# A nanobody for an Escherichia coli isomerase

The target is (4S)-4-hydroxy-5-phosphonooxypentane-2,3-dione isomerase from Escherichia coli.

Target sequence: MHVTLVEINVHEDKVDEFIEVFRQNHLGSVQEEGNLRFDVLQDPEVNSRFYIYEAYKDEDAVAFHKTTPHYKTCVAKLESLMTGPRKKRLFNGLMP

Starting nanobody, numbered sequentially along its chain: EVQLVESGGRLVRTGGSLRLSCAASGSLSSIDLMGWFRQAPGKEREVVALIYRRSGSTWHADFVKGRFTISRDNAKNTVYLQMNSLKPEDTAVYYCAAVNYPLKKIYWGQGTQVTVSS

A model of the two together, with the target as the first chain:
């Protein structure tokens, strides 16, 4: 099981746009057969800081996700919203 | 079943060029989207470039934009990756991929090693 936690920091005036961009990616991602989790989380103390908690059955499911229109659209729009690069951590999913 | 056979990976110098090929065979009626992924040791497999074989529409990752070009020859059921201005950071195993969207499945080739030296 492929599990990631992705920290994304956005410009303060782009918070609402970020939420809408990720709403669309979330709607597509949760319909993928190999997606197990796609949680979009906002830091309650820093409203421009977000975490994306994702889980996929295997590496093929992750690769499939990266071929989808909702993924490609999201990463294209996301570039201008971020204050710095995404910070990604990988985990083995033991007990999802 | 779909079979993918990559070729063309080798050692090249920084700034050099290389063309990868991927021949597809088998049950291709539901295969429109094909492309290239790469994986360096200790890193995630990442998408490099994609092509819709029927329309010819392409997509390239930002880290290769302007340097790599995906193309196809539908008569040969083959896709290509032309790689120019190669950098040591491009060193990886390159995998051909074919996507069957109705079955939500990806088929992979065995991979071809590309090594870029100074």

Every structure and outcome here is computed, and none comes from measurement.

## CDR3 and the neighbouring loops

What happens when the binder takes p.Arg54Ile in CDR2 and p.Tyr101Lys in CDR3?

Prediction: The pair is expected to diminish binding, so the starting design stays. Binder Arg54 has no lasting contact, but Tyr101 rests against target Phe64 and hydrogen-bonds to Thr67, including its backbone. Losing that ring may be the cost, though the edited binder cannot be placed reliably.

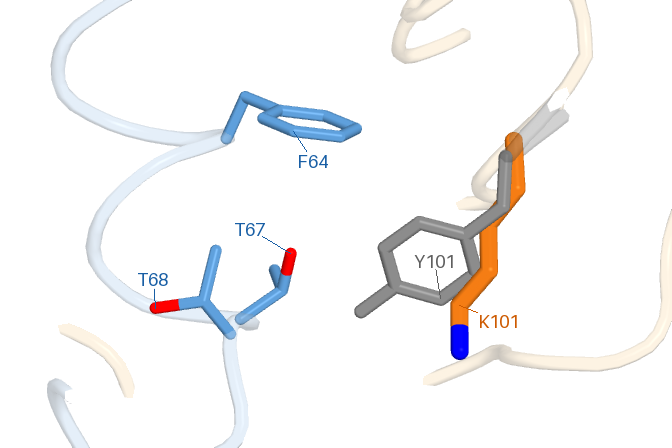
The p.Tyr101Lys edit, with the old side chain gray, the new one orange, and target Phe64, Thr67 and Thr68 blue. Dashes in these pictures mark polar contacts in a single prediction; some don't hold up in repeat predictions, and the text doesn't count them.

How does CDR3 respond to p.Val99Thr with p.Leu103His?

Prediction: Computed affinity falls, and both edits are dropped. Binder Val99 originally touches target Phe64, while Leu103 has no regular partner. A hydroxyl may suit that aromatic neighbour less than a methyl does, but the new binding geometry is uncertain.

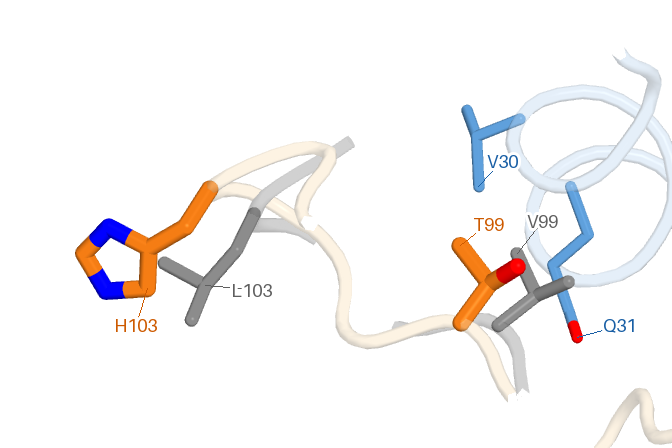
Edits p.Val99Thr and p.Leu103His with target Val30 and Gln31, the old binder overlaid on the new pose.

What about p.Tyr52Glu in CDR2, with p.Asn100Asp and p.Lys104Gln in CDR3?

Prediction: Modelled binding is far stronger, making this the best design so far. Binder Gln104 keeps lysine's contact with target Phe64 and adds a hydrogen bond to the Glu33 backbone. Binder residue 52 loses a faint touch on target Lys72, and residue 100 stays unengaged. Elsewhere, binder Tyr101 gains target Pro69, while binder Glu44 leaves target Leu90. The neutral amide at 104 is the likeliest contributor, although this step cannot separate the edits.

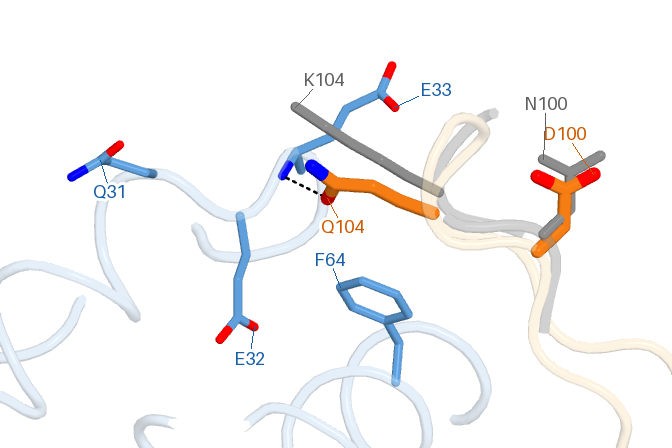
Edits p.Lys104Gln and p.Asn100Asp with target Gln31, Glu32, Glu33 and Phe64.

Where do p.Ser30Gly in CDR1 and p.Pro102Arg in CDR3 lead?

Prediction: Computed affinity rises, and both edits carry forward. Neither position holds onto the target before or after, so contacts do not explain the gain.

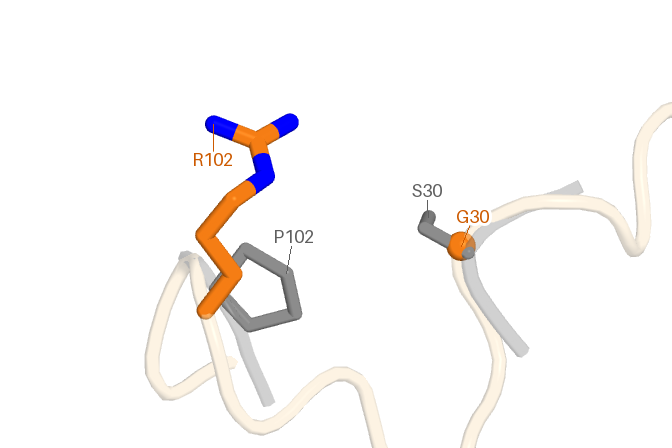
The binder's p.Ser30Gly and p.Pro102Arg edits.

What follows from p.Met34Leu, p.Arg54Ile and p.Leu103Arg, one in each CDR?

Prediction: Modelled binding is about the same, and the edits are set aside. Binder positions 34 and 54 remain unengaged, and Arg103 only grazes target Glu33, as leucine does. Binder Ile106 trades target Asp60 for Phe64.

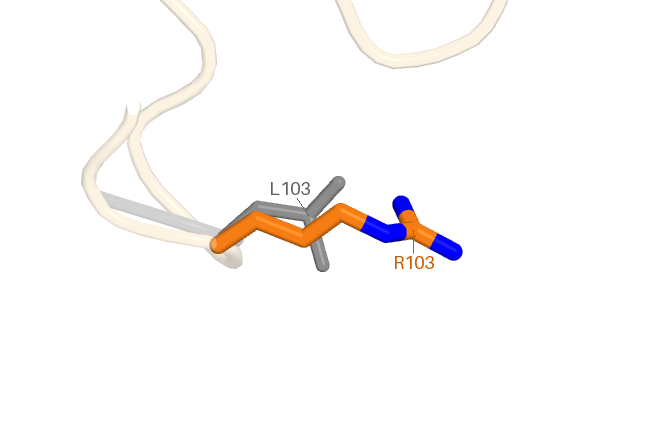
The binder's p.Leu103Arg edit.

## Around target Phe64 and Thr67

What do p.Tyr101Phe and p.Lys105Arg do in CDR3?

Prediction: Expected affinity holds roughly level, so the best design so far stands. Binder Phe101 still lies against target Phe64 and Thr67, but exchanges Pro69 for Thr68 and lacks tyrosine's bond to the Thr67 backbone. That hydroxyl therefore seems dispensable. Either side chain at binder position 105 merely brushes target Phe64, and binder Gln104 slips off target Glu32.

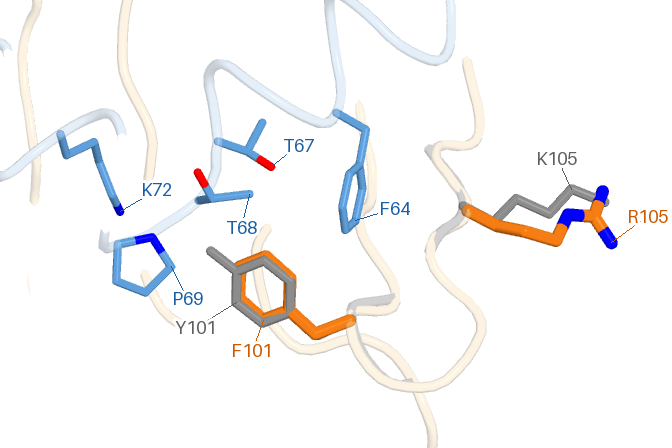
Edits p.Tyr101Phe and p.Lys105Arg with target Phe64, Thr67, Thr68, Pro69 and Lys72.

And if CDR1 takes p.Leu33Thr while CDR3 takes p.Val99Gln and p.Tyr101Thr?

Prediction: The result is inferior by the score and is discarded. Binder residue 33 loses target Thr67, while binder Gln99 retains valine's contacts with Phe64 and Thr67. Binder Thr101 only skims target Phe64, giving up Thr67, its backbone bond and Pro69. Reduced nonpolar contact plausibly outweighs two additions: a salt bridge from binder Glu52 to target Lys72, and binder Trp59 meeting target Val75.

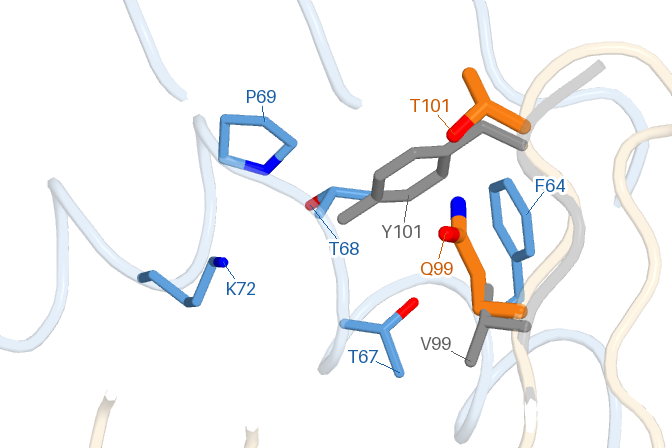
Edits p.Tyr101Thr and p.Val99Gln with target Phe64, Thr67, Thr68, Pro69 and Lys72.

How does the binder fare with p.Asp32Asn in CDR1 and p.Arg54Ile in CDR2?

Prediction: Computed binding hardly moves, and neither edit is kept. Each removes a charge from a position with no persistent target contact in either form, which may explain the indifference.

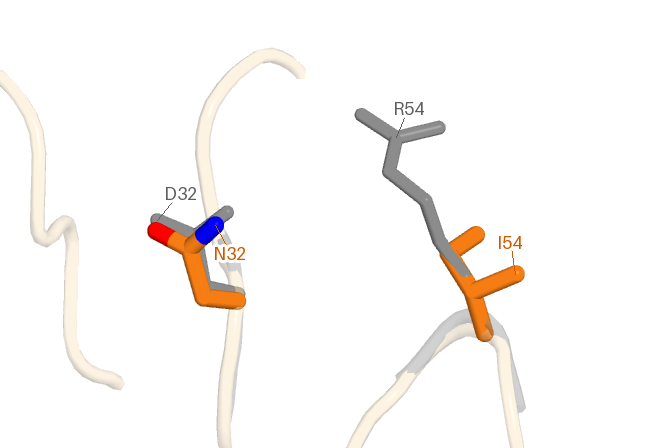
The binder's p.Asp32Asn and p.Arg54Ile edits.

## From target Glu33 to Lys72

What comes of p.Trp59Glu in CDR2, with p.Leu103Asn and p.Gln104Lys in CDR3?

Prediction: Modelled affinity falls sharply, and the step is abandoned. Binder Lys104 lies against target Glu32, Glu33 and Phe64 without glutamine's backbone bond, while binder residue 103 still just grazes Glu33. Binder Glu59 keeps tryptophan's contact with target Lys72 and adds a salt bridge. Binder Glu44 pairs with target Lys66, and two acidic encounters disappear: binder Glu44 with target Glu59, and binder Asp62 with target Glu79. Since those changes look favorable, suspicion falls on Lys104.

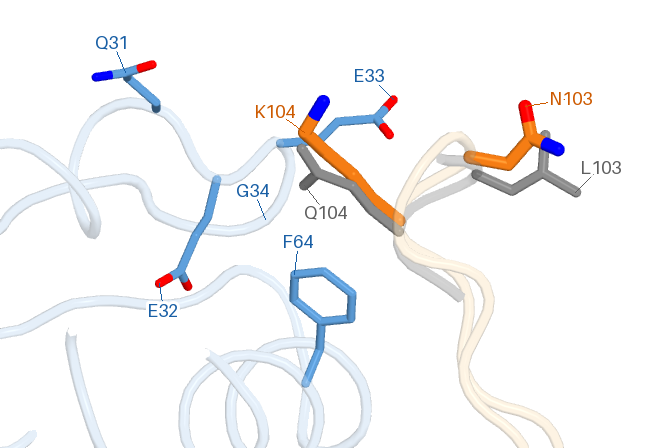
Edits p.Gln104Lys and p.Leu103Asn with target Gln31 through Gly34 and Phe64.

What if CDR3 combines p.Tyr101Phe with p.Leu103Arg?

Prediction: This design is slightly superior by the score and becomes the best design so far. Binder Phe101 gives up the backbone bond but keeps target Phe64, Thr67 and Pro69 and adds Thr68. Binder Arg103, like leucine, scarcely reaches target Glu33. Broader ring contact may help, but both edits have appeared in neutral steps, so neither earns sole credit.

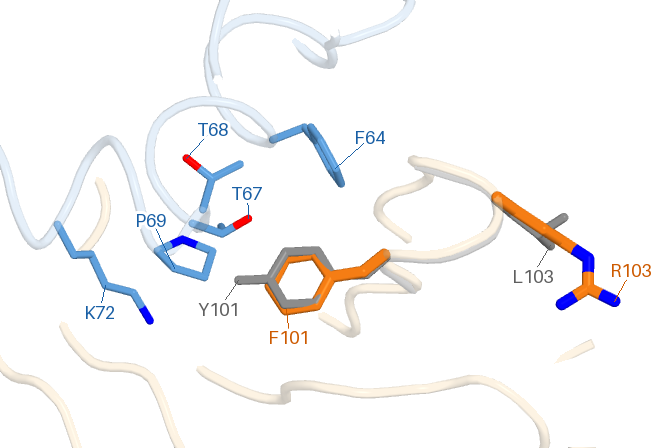
Edits p.Tyr101Phe and p.Leu103Arg with target Phe64, Thr67, Thr68, Pro69 and Lys72.

How do p.Gln104Lys and p.Ile106Asn play out in CDR3?

Prediction: Expected binding is far weaker, and both are rejected. Beforehand, binder Gln104 touches target Glu32 and Phe64 and bonds to the Glu33 backbone, while binder Ile106 covers target Asp60 and Ala63. No dependable placement emerges afterwards. Added charge at 104, lost hydrophobic bulk at 106, or both could be responsible.

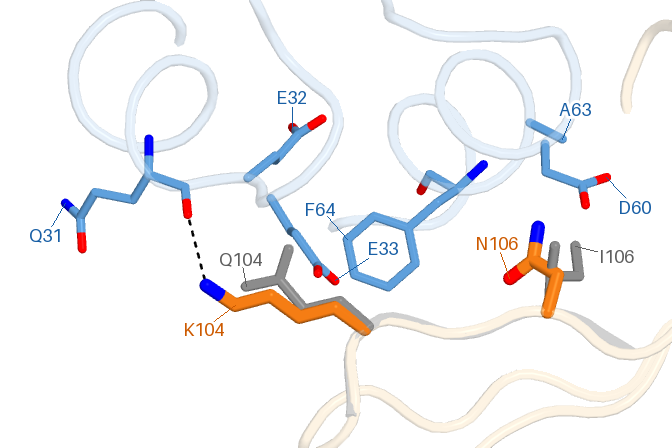
Edits p.Gln104Lys and p.Ile106Asn with target Gln31 through Glu33, Asp60, Ala63 and Phe64.

What is the effect of p.Trp59Gln in CDR2 with p.Gln104Tyr in CDR3?

Prediction: Computed affinity falls slightly, so neither is adopted. Binder Gln59 preserves the contact with target Lys72 and hydrogen-bonds to it, and binder Val47 meets target Lys66. Binder Tyr104 loses the backbone bond but leans on target Glu32, Glu33 and Phe64, so its ring may partly compensate.

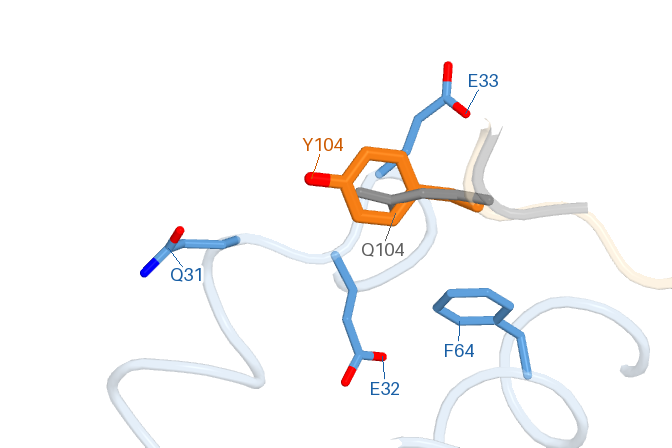
The p.Gln104Tyr edit with target Gln31, Glu32, Glu33 and Phe64.

Where do p.Phe101Arg and p.Gln104Phe, both in CDR3, leave the design?

Prediction: It is about equal by the score, and the best design so far remains. Binder Arg101 surrenders the ring's contacts with target Phe64 and Thr67 through Pro69, and approaches the similarly charged Lys72. Binder Phe104 touches target Glu32, Glu33 and Phe64 without the backbone bond, and binder Asp62 no longer crowds target Glu79. These may offset the losses, but contacts do not fully explain the tie.

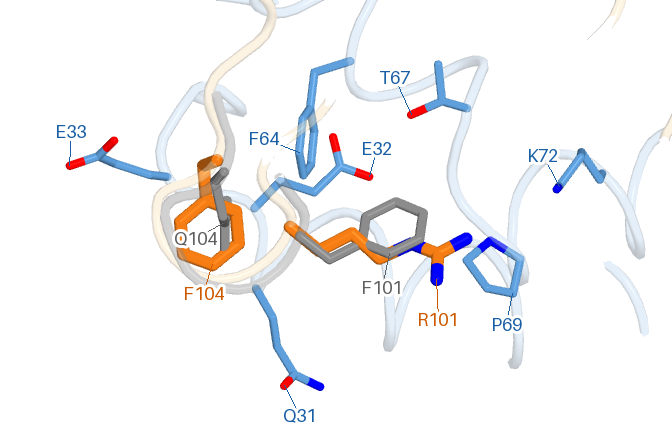
Edits p.Gln104Phe and p.Phe101Arg with target Gln31 through Glu33, Phe64, Thr67, Pro69 and Lys72.

## Across the binder's loops

What happens with p.Met34Leu in CDR1, plus p.Ser55Gly and p.Ser57Ile in CDR2?

Prediction: Modelled affinity is essentially unchanged, and none carries forward. These positions have no stable target partner before or after. A new salt bridge from binder Glu44 to target Lys66 brings no evident net benefit.

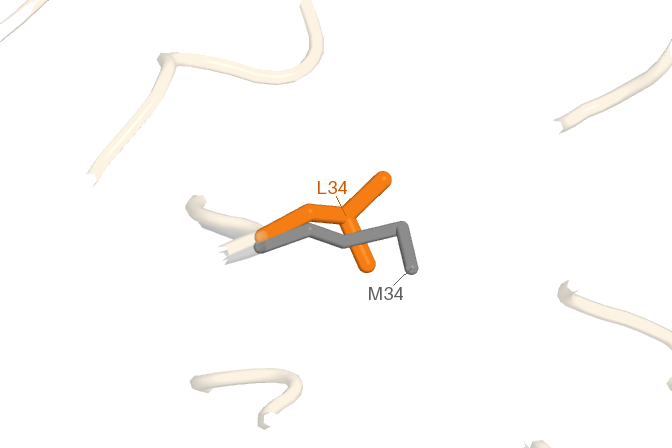
The binder's p.Met34Leu edit.

What about p.Met34Leu in CDR1 with p.Arg102Ser and p.Gln104Lys in CDR3?

Prediction: The trio is expected to diminish binding greatly and is dropped. Binder positions 34 and 102 stay unengaged, while Ile106 shifts from target Asp60 to Phe64. Binder Lys104 retains only target Phe64, losing Glu32 and the Glu33 backbone bond. Lysine may pay for shedding water beside Phe64, although removing Arg102 could also matter.

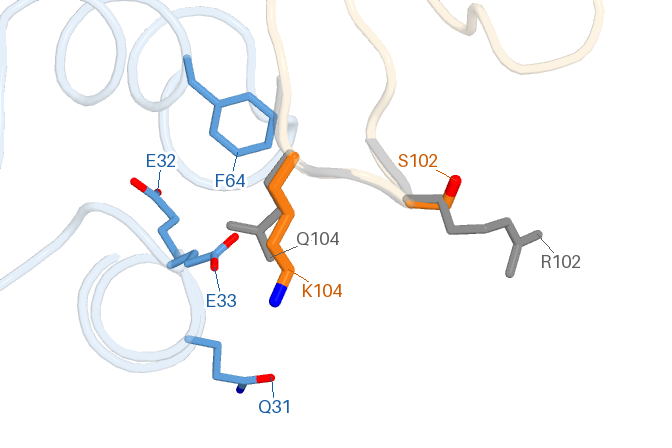
Edits p.Gln104Lys and p.Arg102Ser with target Gln31, Glu32, Glu33 and Phe64.

## The whole interface

The best design overall carries p.Ser30Gly, p.Tyr52Glu, p.Asn100Asp, p.Tyr101Phe, p.Pro102Arg, p.Leu103Arg and p.Lys104Gln. Its predicted binding is far stronger than the starting design's, and its interface is modelled with moderate confidence.

Final sequence: EVQLVESGGRLVRTGGSLRLSCAASGSLSGIDLMGWFRQAPGKEREVVALIERRSGSTWHADFVKGRFTISRDNAKNTVYLQMNSLKPEDTAVYYCAAVDFRRQKIYWGQGTQVTVSS

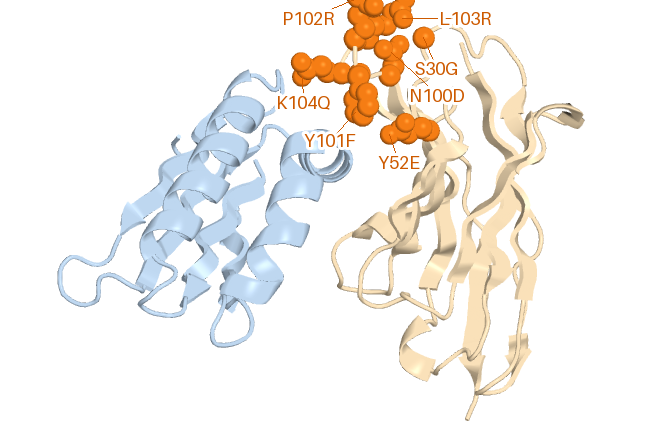
The final complex, with the target pale blue, the binder pale orange and the changed side chains as orange spheres.

The predictions favor largely nonpolar coverage of target Ala63, Phe64 and Thr67, supplied by binder Leu33, Phe37, Leu50, Val99, Phe101, Ile106 and Trp108. Around that patch, binder Trp108 hydrogen-bonds to target Asp60, binder Glu44 forms a salt bridge with target Lys88, and binder Trp59 rests on target Lys72.

At binder position 101 they favor phenylalanine or tyrosine, though arginine is tolerated alongside Phe104. At 104 they favor an uncharged side chain, especially glutamine. Designs with a ring there lose its hydrogen bond at little or no cost, suggesting that avoiding lysine matters more than keeping the bond. Every return to Lys104 accompanies a large predicted loss, despite the target's nearby glutamates.

Polar replacements at binder positions 33, 99 and 106 also appear only in inferior designs, and extra salt bridges do not reliably boost predicted binding. Because every step combines edits, these preferences remain inferences: preserve the nonpolar contacts around target Phe64 and Thr67, and keep binder position 104 neutral.